The target is a bacterial protein with a conserved cupin 2 barrel domain. Its site combines a largely hydrophobic patch of beta strands with a polar loop rich in serine, and our binder is an antibody Fv. All the structures here are computed, and whether an edit helps or hurts binding is likewise a prediction that no experiment has checked.

The target sequence is: MNATTFLDLAEQVTIPEDGTISRTLYQDSGLKVVVFGFAAGQELSEHTSSSPAIMHFIQGEAQVTLGTDRIDARPNTWVHMPAHLPHSIHAKTPVIMLLLLLKGSQ

The starting design is: VH: EVQLVQSGAEVKKPGSSVKVSCKASGGTFSAYETSWVRQAPGQGLEWMGAIWPLLDSLNYAQKFQGRVTITADESTSTAYMELSSLRSEDTAVYYCARSFPYTIYIAYWGQGTLVTVSS VL: NFMLTQPHSVSESPGKTVTISCTRSSGSIGSNYVQWYQQRPGSAPTTVIYEDSKRLSGVPDRFSGSIDSSSNSASLTISGLKTEDEADYYCQSYDGGQGIAVFGGGTKLTVL

The predicted pose of the binder on its target:
């Protein structure tokens, strides 16, 4: 069994000039780890997930909706979302965000 | 460009199940939401559910909850919809539809799969 | 949940303009984007308008979408009608709180 290590999460994606990109960094039966790069003005549409999730903002600023709440995310903003909570992201600047999906009954 | 190719027409007996496939080309499959929409003869479009593999997002219309199972296989870029306990009212054309990347808004539709339920 | 109500049918002459309405029963029409689909007889639906007013690539600019918050409705407007525009048209939006899509009942457009 070996550890999976990323010494600099921001270097795992290149934010496109216009648009959004993602990269799955790690996945097993209990955990999926995705890094997103959003150009300024990009959005992740409002949706729900069947898994609880954690968003961790690495770089940039975003408006985030979480159910009926809104927050202004900045570097090191950390959010836990229960399963089925509607949420969306609007990048105000170029954004790098780490998403952890907590899969299964654990 | 983007194409969605669905499996062929099926004739089923009441009480059985059907599984329709939707193979996608173009783009990174997991970045897209795939929706399933049906249309009974002479009727309108009825949303059944959607799956967005990247985000572990899976939602069903309440009407089909418990009878529908939507899955995806990223390695083959194929989504599936399975409907169980079929009744004659389930006779319809079943469409898959694919969003724009990283959004929920439907951009492209499959050709449709006719499922006929008769005794 | 809410419903989207469309007129059952509309008709208009070639070269004229038609508007198809889509009225939301509860909550604001502006709460979620509205999409429009065209379905010709015997064919799969195709996307015409997404995000209220954006046209899918290849859709003629004589197709336009709009929102009217005072009537709580969306509209698809087709100017310069052609016989090839004869089709069924569906509006669609989302109930974001429940993660579900809602379709209008559809409108049959006849070009006389």
């Amino acid at each position: 069994m070996n550890a999976t290590t990323f010494l600099d999460l921001a270097e795992q994606v290149t934010i496109p000039e216009d648009g959004t990109i993602s990269r799955t960094l790690y996945q097993d039966s209990g955990l999926k780890v995705v890094v997103f790069g959003f150009a300024a003005g990009q959005e992740l549409s409002e949706h729900t997930s069947s898994s609880p999730a954690i968003m961790h903002f690495i770089q940039g600023e975003a408006q985030v909706t979480l159910g009926t709440d809104r927050i202004d995310a900045r570097p090191n903003t950390w959010v836990h979302m229960p399963a089925h909570l509607p949420h969306s992201i609007h990048a105000k600047t170029p954004v790098i965000m780490l998403l952890l999906l907590l899969k299964g009954s654990q | 460009e983007v194409q969605l190719v669905q499996s062929g027409a099926e004739v089923k007996k009441p009480g059985s199940s059907v599984k329709v496939s939707c193979k996608a080309s173009g783009g990174t499959f997991s970045a897209y939401e795939t929706s399933w929409v049906r249309q009974a003869p002479g009727q309108g479009l009825e949303w059944m559910g959607a799956i967005w593999p990247l985000l572990d997002s899976l939602n069903y219309a309440q009407k089909f909850q418990g009878r529908v199972t939507i899955t995806a296989d990223e390695s083959t870029s194929t989504a599936y919809m399975e409907l169980s306990s079929l009744r004659s009212e389930d006779t319809a054309v079943y469409y898959c539809a694919r969003s724009f990347p990283y959004t929920i808004y439907i951009a492209y539709w499959g050709q449709g799969t006719l499922v006929t339920v008769s005794s | 949940n809410f419903m989207l109500t469309q007129p059952h049918s509309v008709s208009e002459s070639p070269g004229k303009t038609v508007t198809i309405s889509c009225t939301r029963s509860s909550g604001s029409i502006g709460s979620n984007y509205v999409q429009w689909y065209q379905q010709r007889p015997g064919s799969a639906p195709t996307t015409v308008i997404y995000e209220d007013s954006k046209r899918l690539s290849g859709v003629p600019d004589r197709f336009s979408g709009s929102i009217d918050s005072s009537s709580n409705s969306a509209s698809l407007t087709i100017s310069g009608l052609k016989t090839e525009d004869e089709a069924d048209y569906y509006c669609q939006s989302y109930d974001g709180g429940q993660g579900i899509a809602v379709f209008g009942g559809g409108t049959k457009l006849t070009v006389l």

Numbering runs sequentially along each chain. Binder residues carry VH or VL, and unlabelled residues belong to the target. At the start, CDR-H2 lies against V34, F36, L44 and H47 and hydrogen bonds to K32 and the loop from T48 to S51. CDR-H3 covers T20 to S22 and reaches S45.

We begin with VH L55F+S57D, which ranks worse than the start. The phenylalanine keeps the leucine's packing partners and adds L99, but loses a backbone hydrogen bond to S49. The aspartate bonds to S50 where the serine held T48. Nearby, VH D56 and VH N59 lose loop bonds too, so a disturbed polar network may outweigh the added packing.

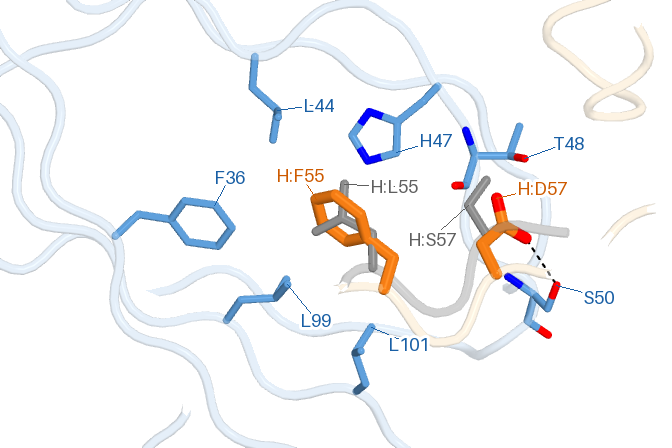
VH L55F+S57D is shown near F36, H47, T48 and S50, with old side chains gray, new ones orange and target residues blue. The close-ups each come from a single predicted structure, whose polar contacts are dashed; only those that persist from model to model count as bonds in the text.

VH L54W+Y102S is far less likely to bind, by the model. Originally, VH L54 rests on V34 and F36, while VH Y102 spreads over T20, I21, S22 and F36. The mutant cannot be placed reliably, so we can only suspect crowding by tryptophan and a gap left by serine.

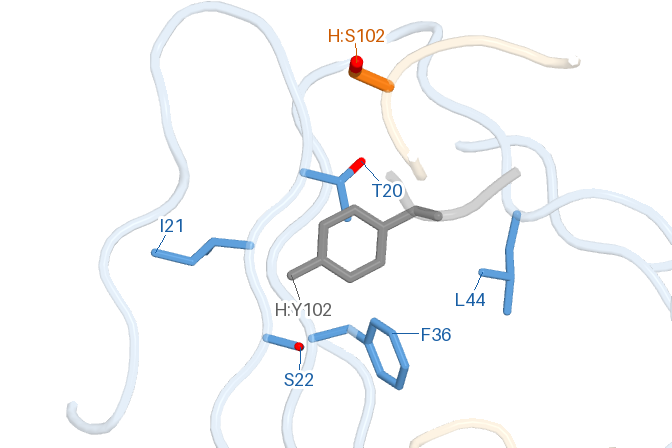
VH Y102S is laid onto the earlier design's pose, beside T20, I21, S22 and F36.

With VH L54Y+L55N, the modelled interaction gets much weaker. The tyrosine leaves V34 and reaches L44 and L99, while the asparagine gives up the leucine's packing on F36, L44 and H47. Both now hydrogen bond to H47, but that apparently cannot repay the rearrangement, which also strips VH D56 of bonds along S49 to S51.

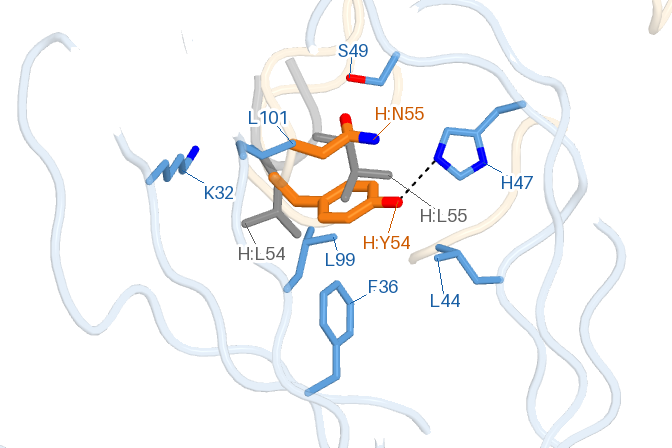
VH L54Y+L55N is shown among K32, F36, L44 and H47.

VL N32R+I100Y ranks better and becomes the working design. In CDR-L1, the asparagine only grazes E46, whereas the longer, positive arginine forms a salt bridge with it. VL position 100 makes no lasting target contact with either side chain. The charge pair is the likelier explanation, though this mutant does not separate the edits.

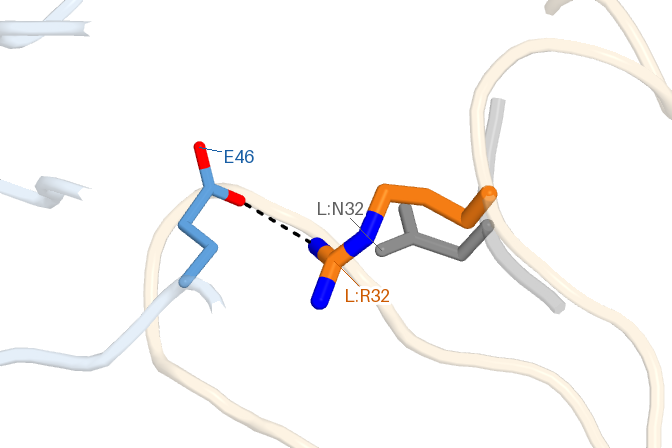
VL N32R is shown beside E46.

VH S57Y+I104M is predicted to be harmful. The tyrosine leans on T48 but lacks the serine's bond to its backbone, and VH N59 also lets go of T48. The methionine lies against H47, abandoning the isoleucine's packing and backbone bond at S45. Both edits trade hydrogen bonds for packing, which seems a poor exchange on this loop.

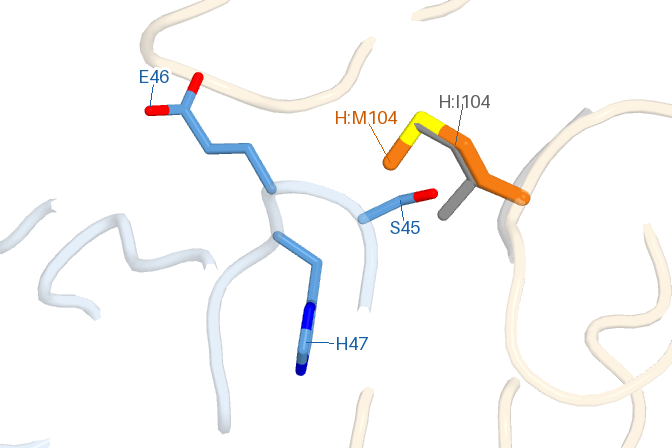
VH I104M is shown with S45, E46 and H47.

VH P53Q+L55F ranks worse than the working design. Glutamine preserves the proline's backbone bond to K32. Phenylalanine again adds L99, and this time keeps its own bond to S49, but VH D56 loses its bond there. Both mutants carrying VH L55F share that loss, suggesting that the larger ring displaces its neighbour.

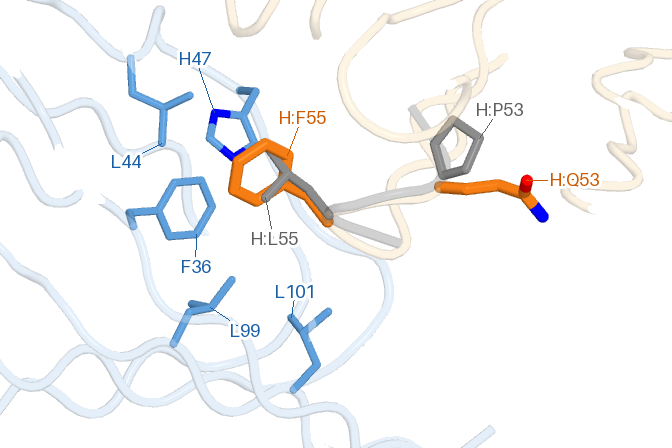
VH P53Q+L55F is shown with F36, L44, H47 and L99.

VH Y32A is predicted to be helpful, and we carry it forward. Neither the tyrosine nor the alanine at this CDR-H1 position has a steady hold on the target, and the only contact change is that VH L55 slips off F36. The contacts do not explain the gain.

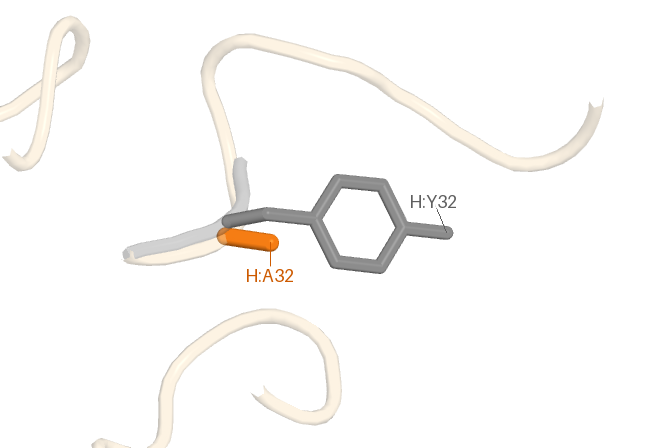
VH Y32A is shown with no target residue close enough to draw.

For VH L55G plus VL Y33F, the model finds binding much less likely. Glycine keeps the backbone bond to S49 but has no side chain to lay against L44 and H47. The VL edit removes a hydroxyl and a faint contact with E43. Lost leucine packing is the more plausible cost, despite a new backbone bond from VH L58 to S50.

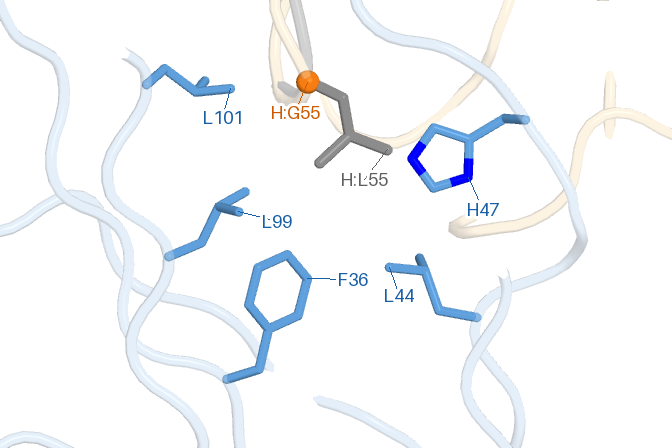
VH L55G is shown near F36, L44 and H47.

VH D56N is predicted to be harmless but no improvement, so the aspartate stays. The neutral amide loses the salt bridge to K32 and the packing on L101, while keeping backbone bonds to S49 and S50 and adding bonds to S50 and S51. The negative charge looks dispensable when the loop is held this way.

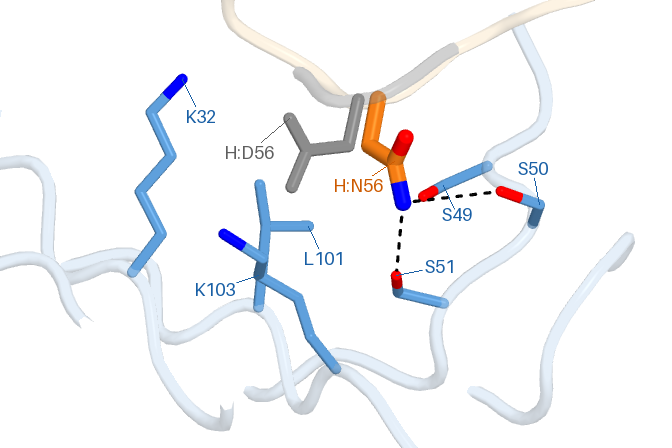
VH D56N is shown with K32, S49, S50 and S51.

VH Y102F ranks about the same, and we keep the tyrosine. Removing the hydroxyl removes the hydrogen bonds to S22, yet the ring still covers T20, I21, S22, F36 and L44, and the backbone still pairs with S45. We can infer that the ring matters more than its hydroxyl.

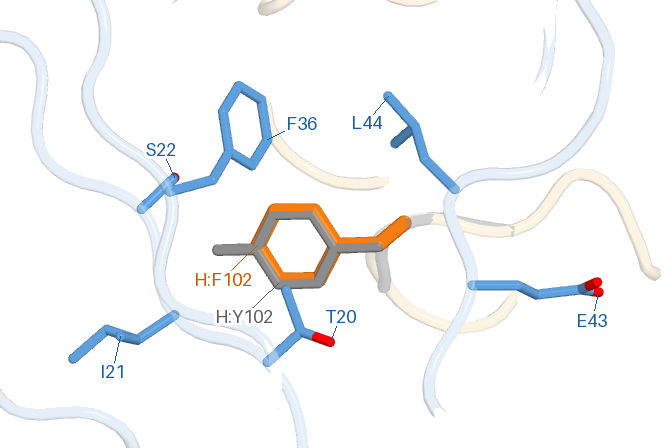
VH Y102F is shown against T20, I21, S22, F36 and L44.

The modelled interaction gets stronger with VH E33R plus VL Q98G, and both join the working design. VH position 33 reverses charge without any steady target contact, and VL position 98 just brushes T48 before and after. Next door, however, VL G97 gains a main-chain hydrogen bond with the backbone of H47. Glycine's flexibility may let CDR-L3 settle there, but neither edit is tested alone.

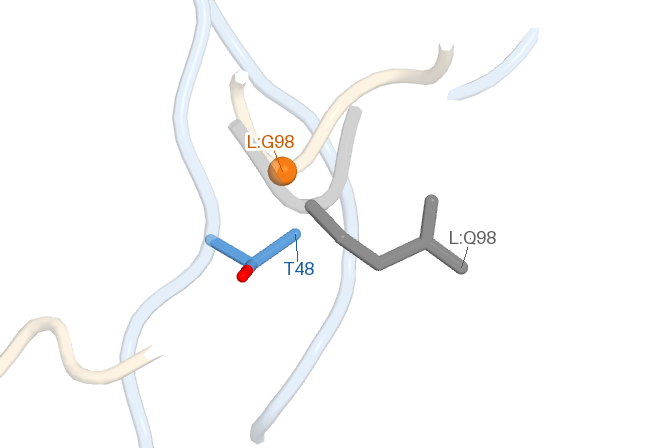
VL Q98G is shown beside T48.

VH Y102H plus VL G98Y ranks worse. Histidine keeps the tyrosine's packing partners and a bond to S22, losing the bond to that residue's backbone. Phenylalanine does without the same bond at no apparent cost, so a better suspect is the smaller, more polar ring. Alternatively, VL Y98 may stiffen its loop, even as it gains packing on T48 and P86.

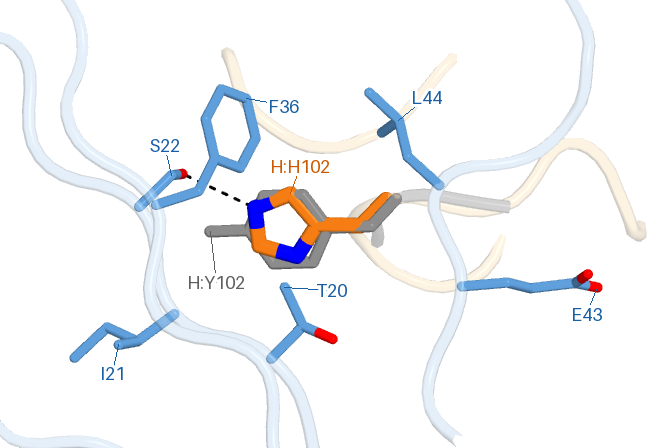
VH Y102H is shown with T20, S22, F36 and L44.

VH W52T makes binding less likely, by the model. The broad indole lies on L44 and H47, and the short threonine holds neither. Because this edit comes alone, it is direct evidence that the tryptophan contributes, probably through that packing.

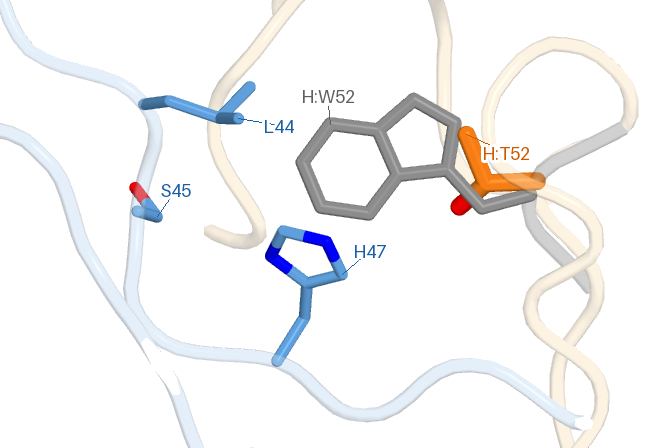
VH W52T is shown near L44, S45 and H47.

VH L54S+I104Y is predicted to be very harmful. Small, polar serine gives up the leucine's hold on V34 and F36 and its backbone bond to K32. The tyrosine keeps the S45 contacts and adds E46. Elsewhere, the salt bridge from VH D56 to K32 goes, as does a bond from VH Y105 to E43. Uncovering the hydrophobic strands is probably much of the damage.

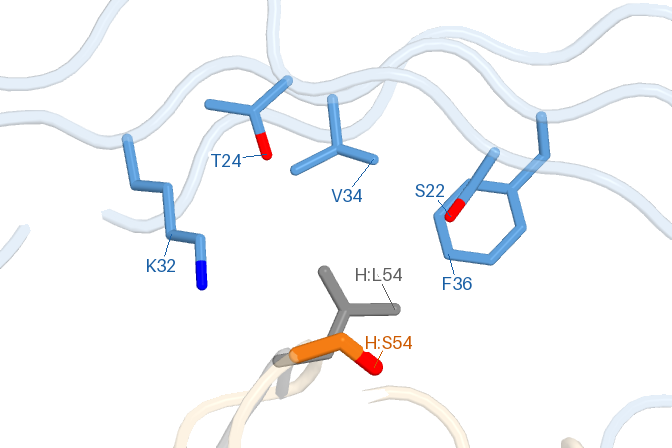
VH L54S is shown with K32, V34 and F36.

VH L54F plus VL R32N ranks far worse. Phenylalanine still covers V34 and F36 and reaches S22, but VH P53 and VH D56 lose their links to K32, as though the ring pushes CDR-H2 out of place. Meanwhile, the return to asparagine removes the E46 salt bridge. Either change could contribute.

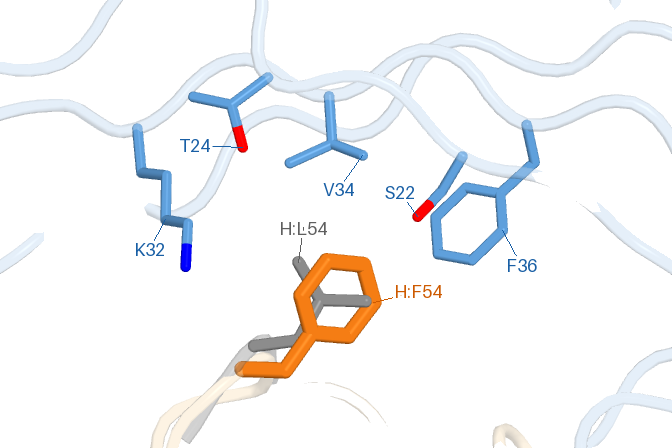
VH L54F is shown beside S22, K32, V34 and F36.

With VH L54I+L55I, the modelled interaction gets weaker. VH I54 keeps V34 but loses F36, and VH I55 keeps H47 but loses L44 and the bond to S49. Bonds from VH D56 to S50 and VH Y105 to E43 also drop out. Isoleucine matches leucine in size but branches closer to the backbone, so shape seems to count as well as hydrophobicity.

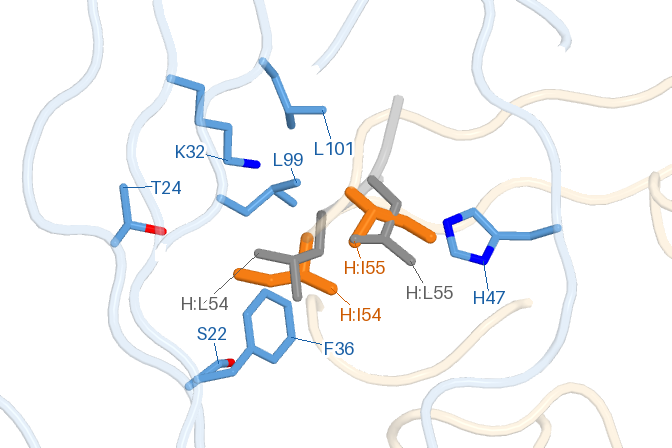
VH L54I+L55I is shown among K32, F36 and H47.

VL R32N+G97L is less likely to bind, according to the model. Asparagine again forfeits the E46 salt bridge. Leucine loses the glycine's backbone pairing with H47 and only skims E46, T48 and P86. VL thus gives up specific polar contacts for little in return, though we cannot divide the cost between the edits.

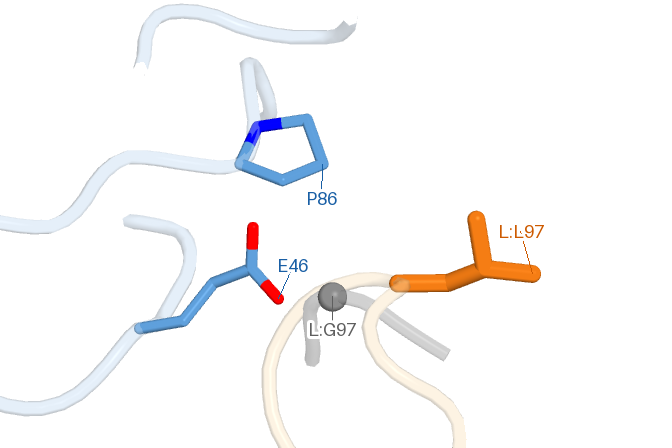
VL G97L is shown near E46 and P86.

VH D56K+S57D is predicted to be strongly harmful. Lysine puts a positive charge beside K32 and K103, where the aspartate had a salt bridge to K32. VH D57 loses the serine's bond to T48, and bonds to S49 and S51 disappear as well. Since neutral asparagine is tolerated at VH position 56, repulsion and a loosened loop are likelier causes than the missing salt bridge alone.

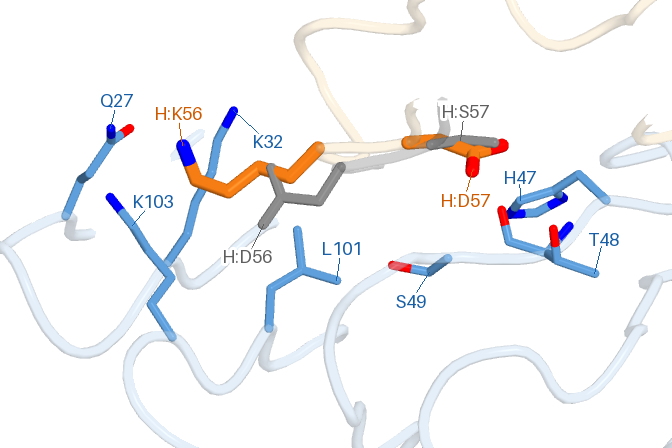
VH D56K+S57D is shown with K32, T48, S49 and K103.

The best design overall carries VH Y32A+E33R and VL N32R+Q98G+I100Y, and its predicted binding ranks far better than that of the start.

Its sequence is: VH: EVQLVQSGAEVKKPGSSVKVSCKASGGTFSAARTSWVRQAPGQGLEWMGAIWPLLDSLNYAQKFQGRVTITADESTSTAYMELSSLRSEDTAVYYCARSFPYTIYIAYWGQGTLVTVSS VL: NFMLTQPHSVSESPGKTVTISCTRSSGSIGSRYVQWYQQRPGSAPTTVIYEDSKRLSGVPDRFSGSIDSSSNSASLTISGLKTEDEADYYCQSYDGGGGYAVFGGGTKLTVL

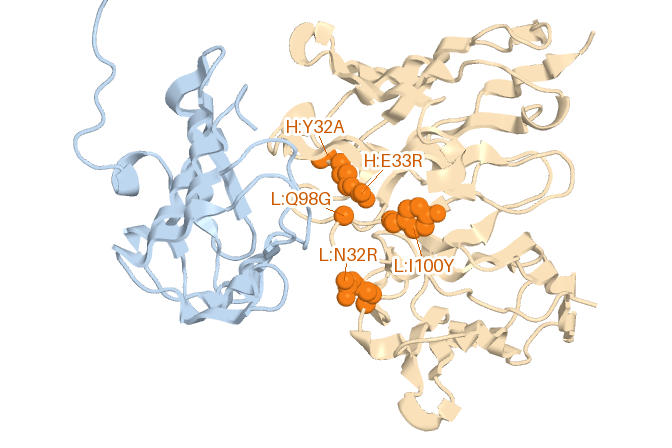
The whole final complex is shown with the target pale blue, the binder pale orange and the side chains that differ from the start as orange spheres.

So what does this target want? The predictions favor a closely fitted hydrophobic centre, with leucine at VH 54 on V34 and F36, and tryptophan at VH 52 and leucine at VH 55 on L44 and H47. Tyrosine or phenylalanine at VH 102 covers the strand from T20 to S22. Along the polar loop, they favor keeping the hydrogen bonds, with aspartate or asparagine at VH 56, serine at VH 57, asparagine at VH 59, and the backbone of VH I104 at S45.

The predicted gains come from around that centre. They accompany arginine at VL 32 facing E46 and glycines at VL 97 and 98 near H47 and T48, though these are only tested in paired edits, and alanine at VH 32 helps for reasons the contacts do not show. What the predictions warn against is enlarging, shrinking or rebranching the central leucines, trading loop hydrogen bonds for bulk, and bringing a positive charge up against K32 and K103.